Interviewer: What are the starting sequences?

Designer: The target, an F5/8 type C domain-containing protein from Hemiptera: MNFQHFECRVSSVLNRDVKQYGKKYLFDENEETCWSSDQGSPQWIEVVFNEEKTISSIIIQFQGGFVGQDCIFEIKTPQASQIDHPFYPDDINTPQIFNFEKICAKSVRIVFKKSTDFFGRIVIYRLSFVNSLIF

The binder, a nanobody numbered sequentially along its chain: QVQLAETGGGLVQPGGARTLSCAASESVSSMRTLGWYRQAPGKPRELVAEILSSGRTFYGDSLKGRFTISRDNAANTVNLQMNNLAPEDTALYYCNAFKGRGVIADAYWGQGTQVTVSS

Backbone model:
């Protein structure tokens, strides 16, 4: 899938079935499709922007029961420094907003060190990066 | 630039009801998501309700089914019906919209409307 202005990689896809559970479903704005990781921990998503982007939050909608635990946003700036921001999702189905200090990012790697799923799987319906427009 | 204006706040008795309305300067049908957040003093801003472009809705866990979000394309508003209000619902309520496609969303916020539930 050609993602406008970014590249995306994921740690795994359930049964390697990219057609049903692939990374493209993180960004397709369809609440009935999802990325589903395979079993094991950690799982991760990496987004590399073609041009740096100013972001102040990340929105993630998990499937309850397959939610990341002990998670980190690893944010790389255009100057190649890395800022780690731990985050702690609730085990719920609704979109969750994770705020941080506004930062110019070249890439973001989202690491789910554990999962609420016994087998370590992560299921995400939607992932967005919020560009701060304060008016 | 999307401008959002909340109305409908004020003082309400415990157990009472109130409808908040948010008018948008651009068509609400063009928004990726529309929502309501709230912030009580000393607390982080939290999701109250969200409505997707598909019409699907999501609610914050603390609301226990007392609130309903709706979108009115003809009036160009997003509304929040709040029932059985309690003192813990006292907060500044913000209308929110996300615009844009793909991985990046542009967030827009209103200035907020105060709802105060007397104890």
């Amino acid at each position: 899938m050609n993602f406008q202005h970014f590249e995306c990689r994921v740690s795994s896809v359930l049964n390697r079935d990219v057609k049903q559970y692939g990374k493209k479903y993180l960004f397709d704005e369809n609440e009935e499709t999802c990325w589903s990781s395979d079993q094991g921990s950690p799982q991760w998503i990496e987004v590399v922007f073609n041009e740096e982007k100013t972001i102040s939050s990340i929105i993630i909608q998990f499937q309850g029961g397959f939610v990341g635990q002990d998670c980190i946003f690893e944010i790389k700036t255009p100057q190649a420094s890395q800022i780690d921001h731990p985050f702690y999702p609730d085990d719920i189905n609704t979109p969750q907003i994770f705020n941080f200090e506004k930062i110019c990012a070249k890439s973001v790697r989202i690491v789910f060190k554990k999962s609420t799923d016994f087998f370590g799987r992560i299921v995400i319906y939607r992932l967005s990066f919020v560009n701060s427009l304060i008016f | 630039q999307v401008q959002l204006a909340e109305t409908g706040g004020g003082l309400v008795q415990p157990g009472g009801a109130r409808t908040l309305s948010c008018a948008a300067s651009e068509s609400v049908s063009s928004m990726r998501t529309l929502g309501w957040y709230r912030q009580a003093p000393g607390k982080p801003r939290e999701l109250v309700a969200e409505i997707l472009s598909s019409g699907r809705t999501f609610y914050g866990d603390s609301l226990k089914g007392r609130f309903t979000i709706s979108r009115d394309n003809a009036a160009n508003t997003v509304n929040l019906q709040m029932n059985n209000l309690a003192p813990e619902d006292t907060a500044l309520y913000y209308c929110n919209a996300f615009k844009g496609r793909g991985v990046i969303a542009d967030a827009y916020w209103g200035q907020g409307t105060q709802v105060t539930v007397s104890s």

Interviewer: Where do they meet?

Designer: The nanobody's CDR3 pairs backbone to backbone with target strand residues F129 and N131, beside an aromatic cluster of F6, F27 and F49. CDR1 and CDR2 reach the target's charged E29, E31 and R126. All structures and binding effects here are predicted by computation, not measured in a laboratory.

Interviewer: What does G102→L do in CDR3?

Designer: It is predicted to be damaging. Binder G102 grazes target F27 and E29, and with leucine there is no reliable model of the complex.

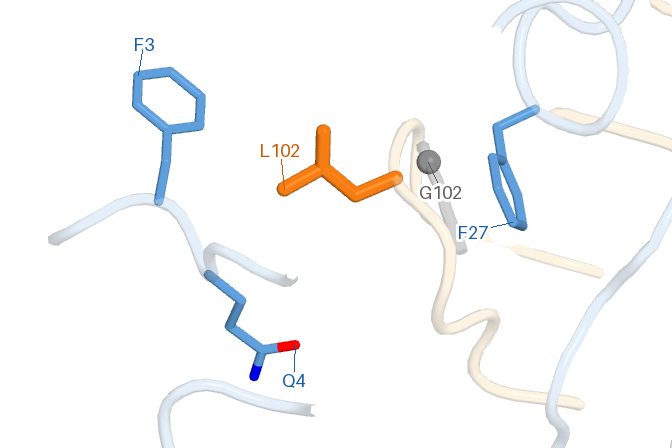
G102→L near target F3, Q4 and F27, with the old side chain gray, the new one orange and target residues blue. Here and below, any dashes link polar atoms that lie close in one sampled model; a bond that most other predictions lack is treated as absent in the text.

Interviewer: And the polar alternative, G102→N?

Designer: Predicted affinity decreases, again without a dependable pose. Since greasy and polar replacements both do poorly, the loop may need glycine's small size or backbone freedom.

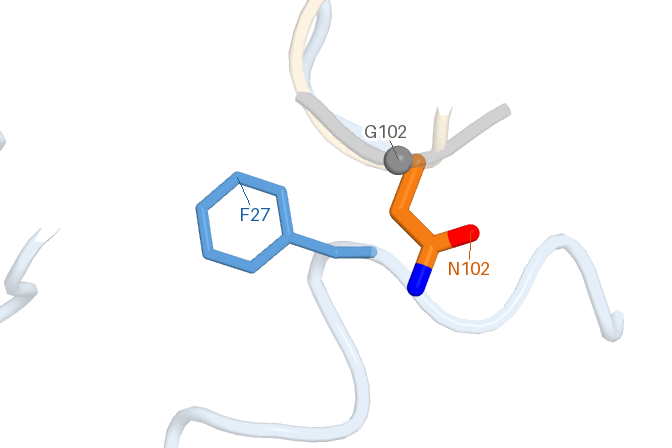
G102→N beside target F27.

Interviewer: What about A105→T/D106→Q/Y108→L?

Designer: This design is predicted to be damaging. In the parent sequence, A105 pairs with the backbone of target F129 and N131, D106 hydrogen-bonds to N131, and Y108 has no lasting contact. The mutant's placement is uncertain, so I cannot single out a cause.

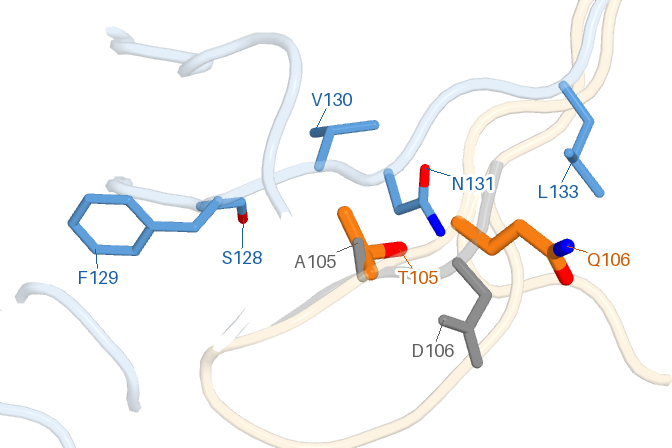
A105→T/D106→Q along target S128, F129, V130, N131 and L133.

Interviewer: How does A107→G fare?

Designer: It is predicted to be tolerated, but is not kept. Either residue only brushes the target around V130 and L133, so the methyl group probably contributes little.

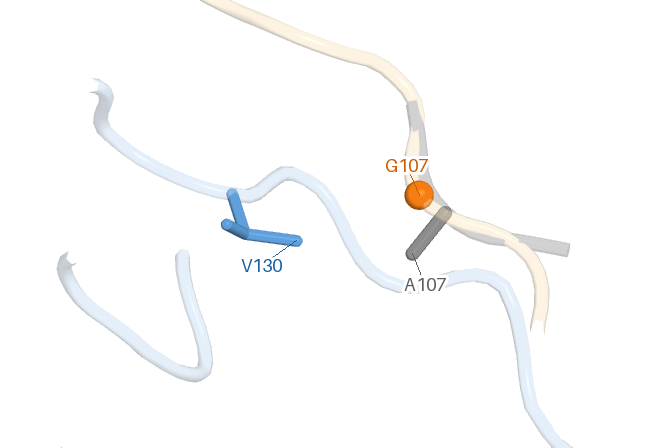
A107→G next to target V130.

Interviewer: And F98→L, at the base of CDR3?

Designer: Predicted affinity increases, making this the parent sequence. The phenylalanine rests against target I59 and V130, whereas leucine only skims I59. Elsewhere, though, binder V103 gains packing with target F49, I104 with F129, and D61 with I92. The benefit may come from the surrounding residues settling differently.

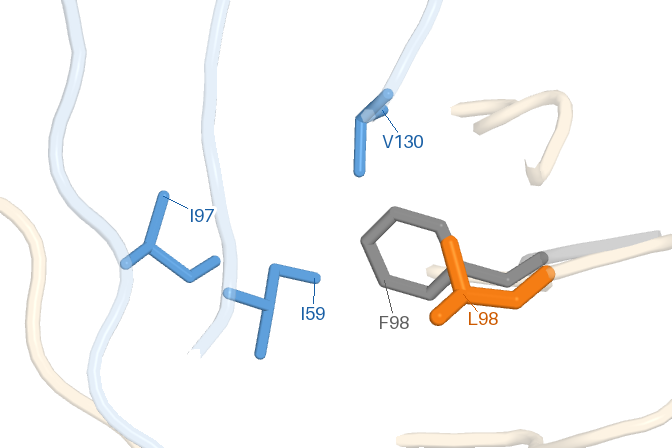
F98→L with target I59, I97 and V130.

Interviewer: What happens with S54→N/Y59→W/L98→P?

Designer: Predicted affinity decreases sharply, and no convincing pose emerges. In the parent, S54 hydrogen-bonds to target E31, while Y59 and L98 lightly touch T94 and I59, respectively. Proline could distort the base of CDR3, but the mutations are not separated.

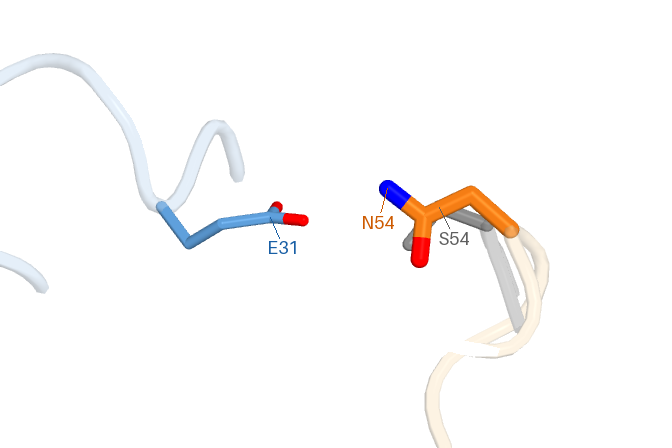
S54→N near target E31, with the variant laid onto the earlier design's pose.

Interviewer: And F58→L/L98→Y?

Designer: The pair is predicted to be tolerated, and the parent stays. Leucine 58 trades faint contacts for packing on target P95, and tyrosine 98 sits against I59. Meanwhile, binder R56 loses its packing on E31, and A107 a backbone bond to N131. Gains and losses may cancel.

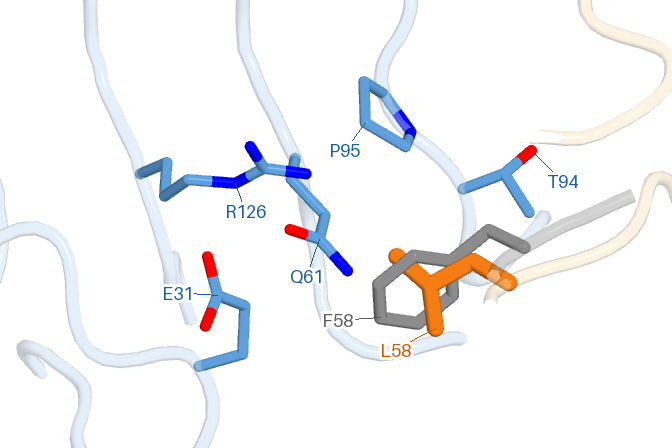
F58→L among target E31, Q61, T94, P95 and R126.

Interviewer: What about Y59→H/A105→S?

Designer: Predicted affinity is essentially unchanged, so neither is kept. Binder residue 59 still only grazes target T94. Serine preserves the pairing with F129 and N131, which uses main-chain atoms.

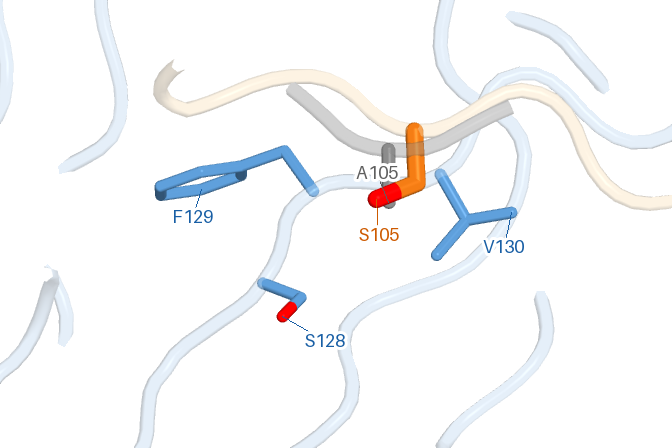
A105→S beside target S128, F129 and V130.

Interviewer: How about R32→H/V103→M?

Designer: That is predicted to be damaging. Methionine retains valine's aromatic neighbors and backbone bond. Histidine, however, gives up arginine's salt bridge to target E29 and hydrogen bond to S128, engaging R126 instead. The pose shifts, and binder D61 and I104 lose some packing. I suspect the shorter, mostly neutral histidine, though it is not tested alone.

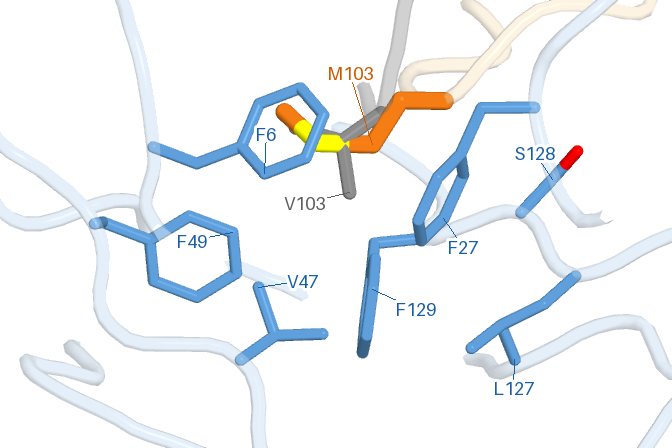
V103→M among target F6, F27, V47, F49, L127, S128 and F129.

Interviewer: And F58→Y/A105→V?

Designer: This design is predicted to be advantageous and becomes the parent. Tyrosine makes the same light contacts as phenylalanine. Valine keeps the strand pairing and adds packing against target S128 and V130, which suits a branched, strand-favoring residue. Binder L52 also gains contact with R126, while A107 loses its backbone bond to N131. Valine is a plausible contributor, but the credit belongs to the pair.

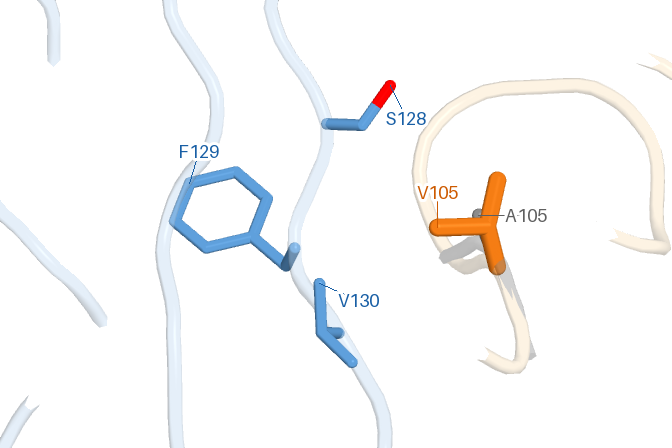
A105→V beside target S128, F129 and V130.

Interviewer: What does Y58→N/I104→E/A107→P do?

Designer: It is predicted to be severely damaging, leaving no trustworthy pose. Binder I104 normally lies against target F49, K53 and F129, where a charge could be costly despite the nearby lysine. Removing the ring at 58 or stiffening the lightly contacting 107 could also matter.

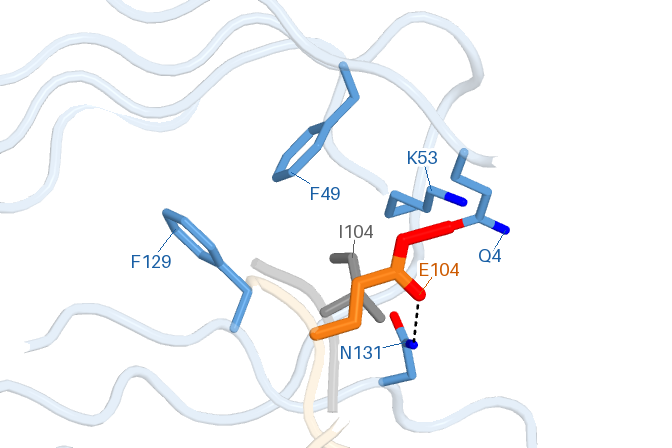
I104→E near target Q4, F49, K53, F129 and N131.

Interviewer: And L52→T/V103→L/I104→F?

Designer: Predicted affinity increases greatly, and this becomes the parent. Threonine 52 gives up leucine's packing on target R126 but adds a hydrogen bond to E31, a natural partner for a hydroxyl. Leucine 103 reaches F49 as well as F6, F27 and F129, keeping its backbone bond. Phenylalanine 104 has the same neighbors as isoleucine. Better polar matching and a fuller hydrophobic pocket may both help.

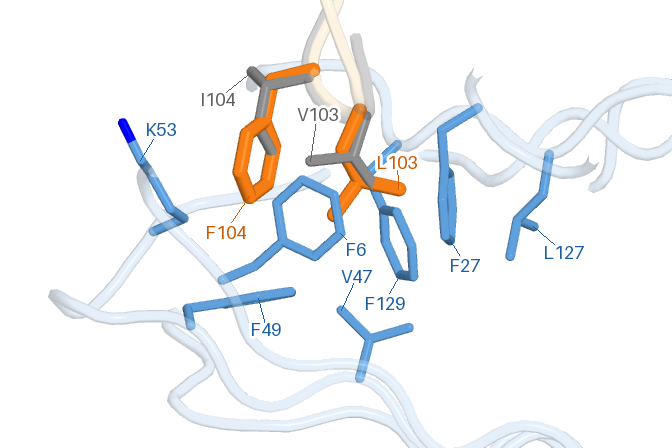
V103→L/I104→F with target F6, F27, V47, F49, K53, L127 and F129.

Interviewer: What about T52→F/F104→I/V105→A?

Designer: Predicted affinity decreases steeply. Phenylalanine 52 leaves target E31 for R126, and binder S54 also loses its hydrogen bond to E31. Isoleucine 104 keeps only F49, and alanine 105 keeps the backbone pairing without the packing. A new salt bridge from binder R56 to E31 apparently cannot compensate.

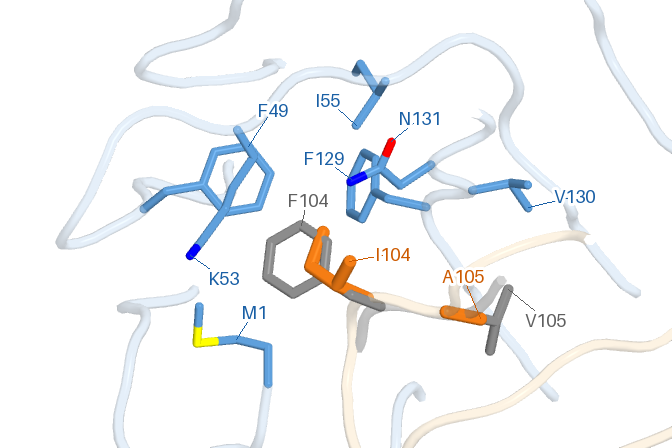
F104→I/V105→A near target M1, F49, K53, I55, F129, V130 and N131.

Interviewer: And D106→N?

Designer: It is predicted to be tolerated, and is not adopted. Asparagine, like aspartate, hydrogen-bonds to target N131 and rests on L133, so the charge seems unnecessary. Binder W109 loses its contact with I97 at no evident cost.

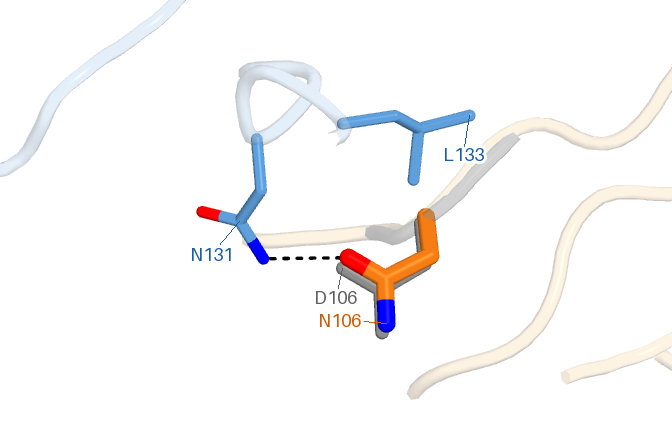
D106→N with target N131 and L133.

Interviewer: How does T33→Q/T52→R fare?

Designer: It is predicted to be very damaging. Glutamine 33 turns a glancing contact with target R126 into a hydrogen bond, and arginine 52 forms a salt bridge with E31 and a hydrogen bond to Q61. But both it and binder R32 now sit near the positive R126, and L98 and V105 lose packing. Repulsion and crowding may outweigh the new bonds.

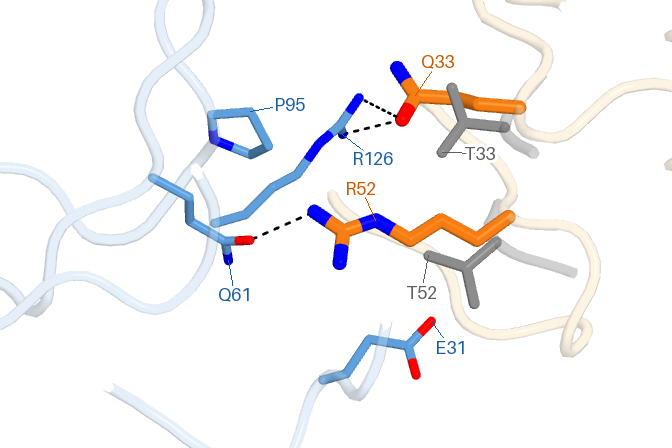
T33→Q/T52→R among target E31, Q61, P95 and R126.

Interviewer: What about Y58→G?

Designer: Predicted affinity decreases strongly. Tyrosine lies against target Q61 in this parent, and glycine makes no stable contact. Binder T52 and S54 also lose their hydrogen bonds to E31, which ends up near the binder's similarly negative E50. A sizeable side chain at 58 seems to hold CDR2 in position.

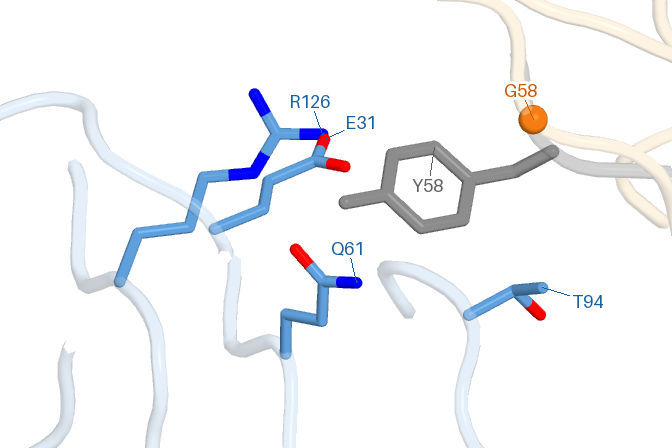
Y58→G near target E31, Q61, T94 and R126.

Interviewer: And F104→I alone?

Designer: It is predicted to be tolerated, and the parent stays. Isoleucine still packs against target F49 and F129, exchanging K53 for N131. This suggests that the large gain and loss in the combined designs making this swap owe more to their other mutations.

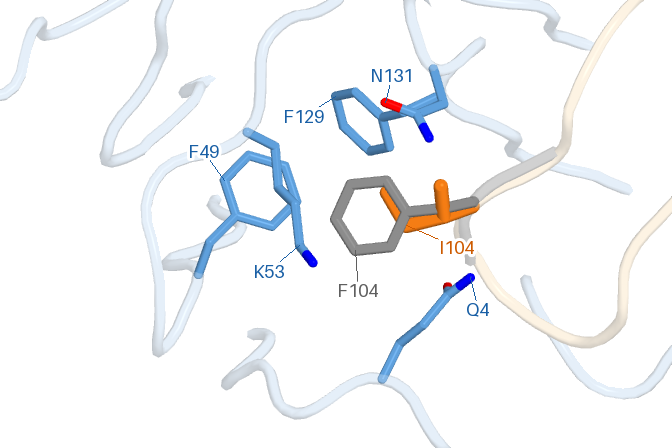
F104→I near target Q4, F49, K53, F129 and N131.

Interviewer: Which design is best overall?

Designer: The one carrying L52→T/F58→Y/F98→L/V103→L/I104→F/A105→V, with a confidently modelled interface and much higher predicted affinity than the start: QVQLAETGGGLVQPGGARTLSCAASESVSSMRTLGWYRQAPGKPRELVAEITSSGRTYYGDSLKGRFTISRDNAANTVNLQMNNLAPEDTALYYCNALKGRGLFVDAYWGQGTQVTVSS

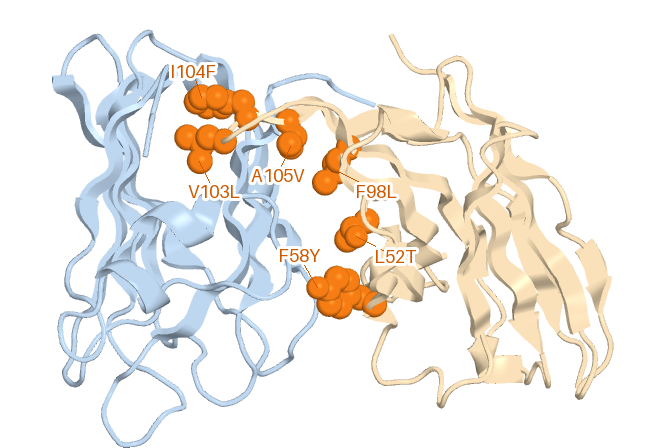
The final complex, with the target pale blue, the binder pale orange and side chains that differ from the start as orange spheres.

Interviewer: So what does this target want from a binder?

Designer: The predictions favor a CDR3 that pairs with the backbone of target F129 and N131 and presents hydrophobic side chains: leucine at 103 in the aromatic cluster, phenylalanine or isoleucine at 104, and valine at 105 against V130. They favor glycine at 102 and leucine at 98, and accept aspartate or asparagine at 106.

On the polar side, they favor binder R32 opposite target E29, E50 opposite R126, and small hydroxyl residues at 52 and 54 facing E31, supported by a substantial side chain such as tyrosine at 58.

They argue against leucine or asparagine at 102 and glycine at 58. With less certainty, since these appear only in combinations, they also disfavor phenylalanine or arginine at 52, histidine at 32, glutamate at 104 and proline in CDR3.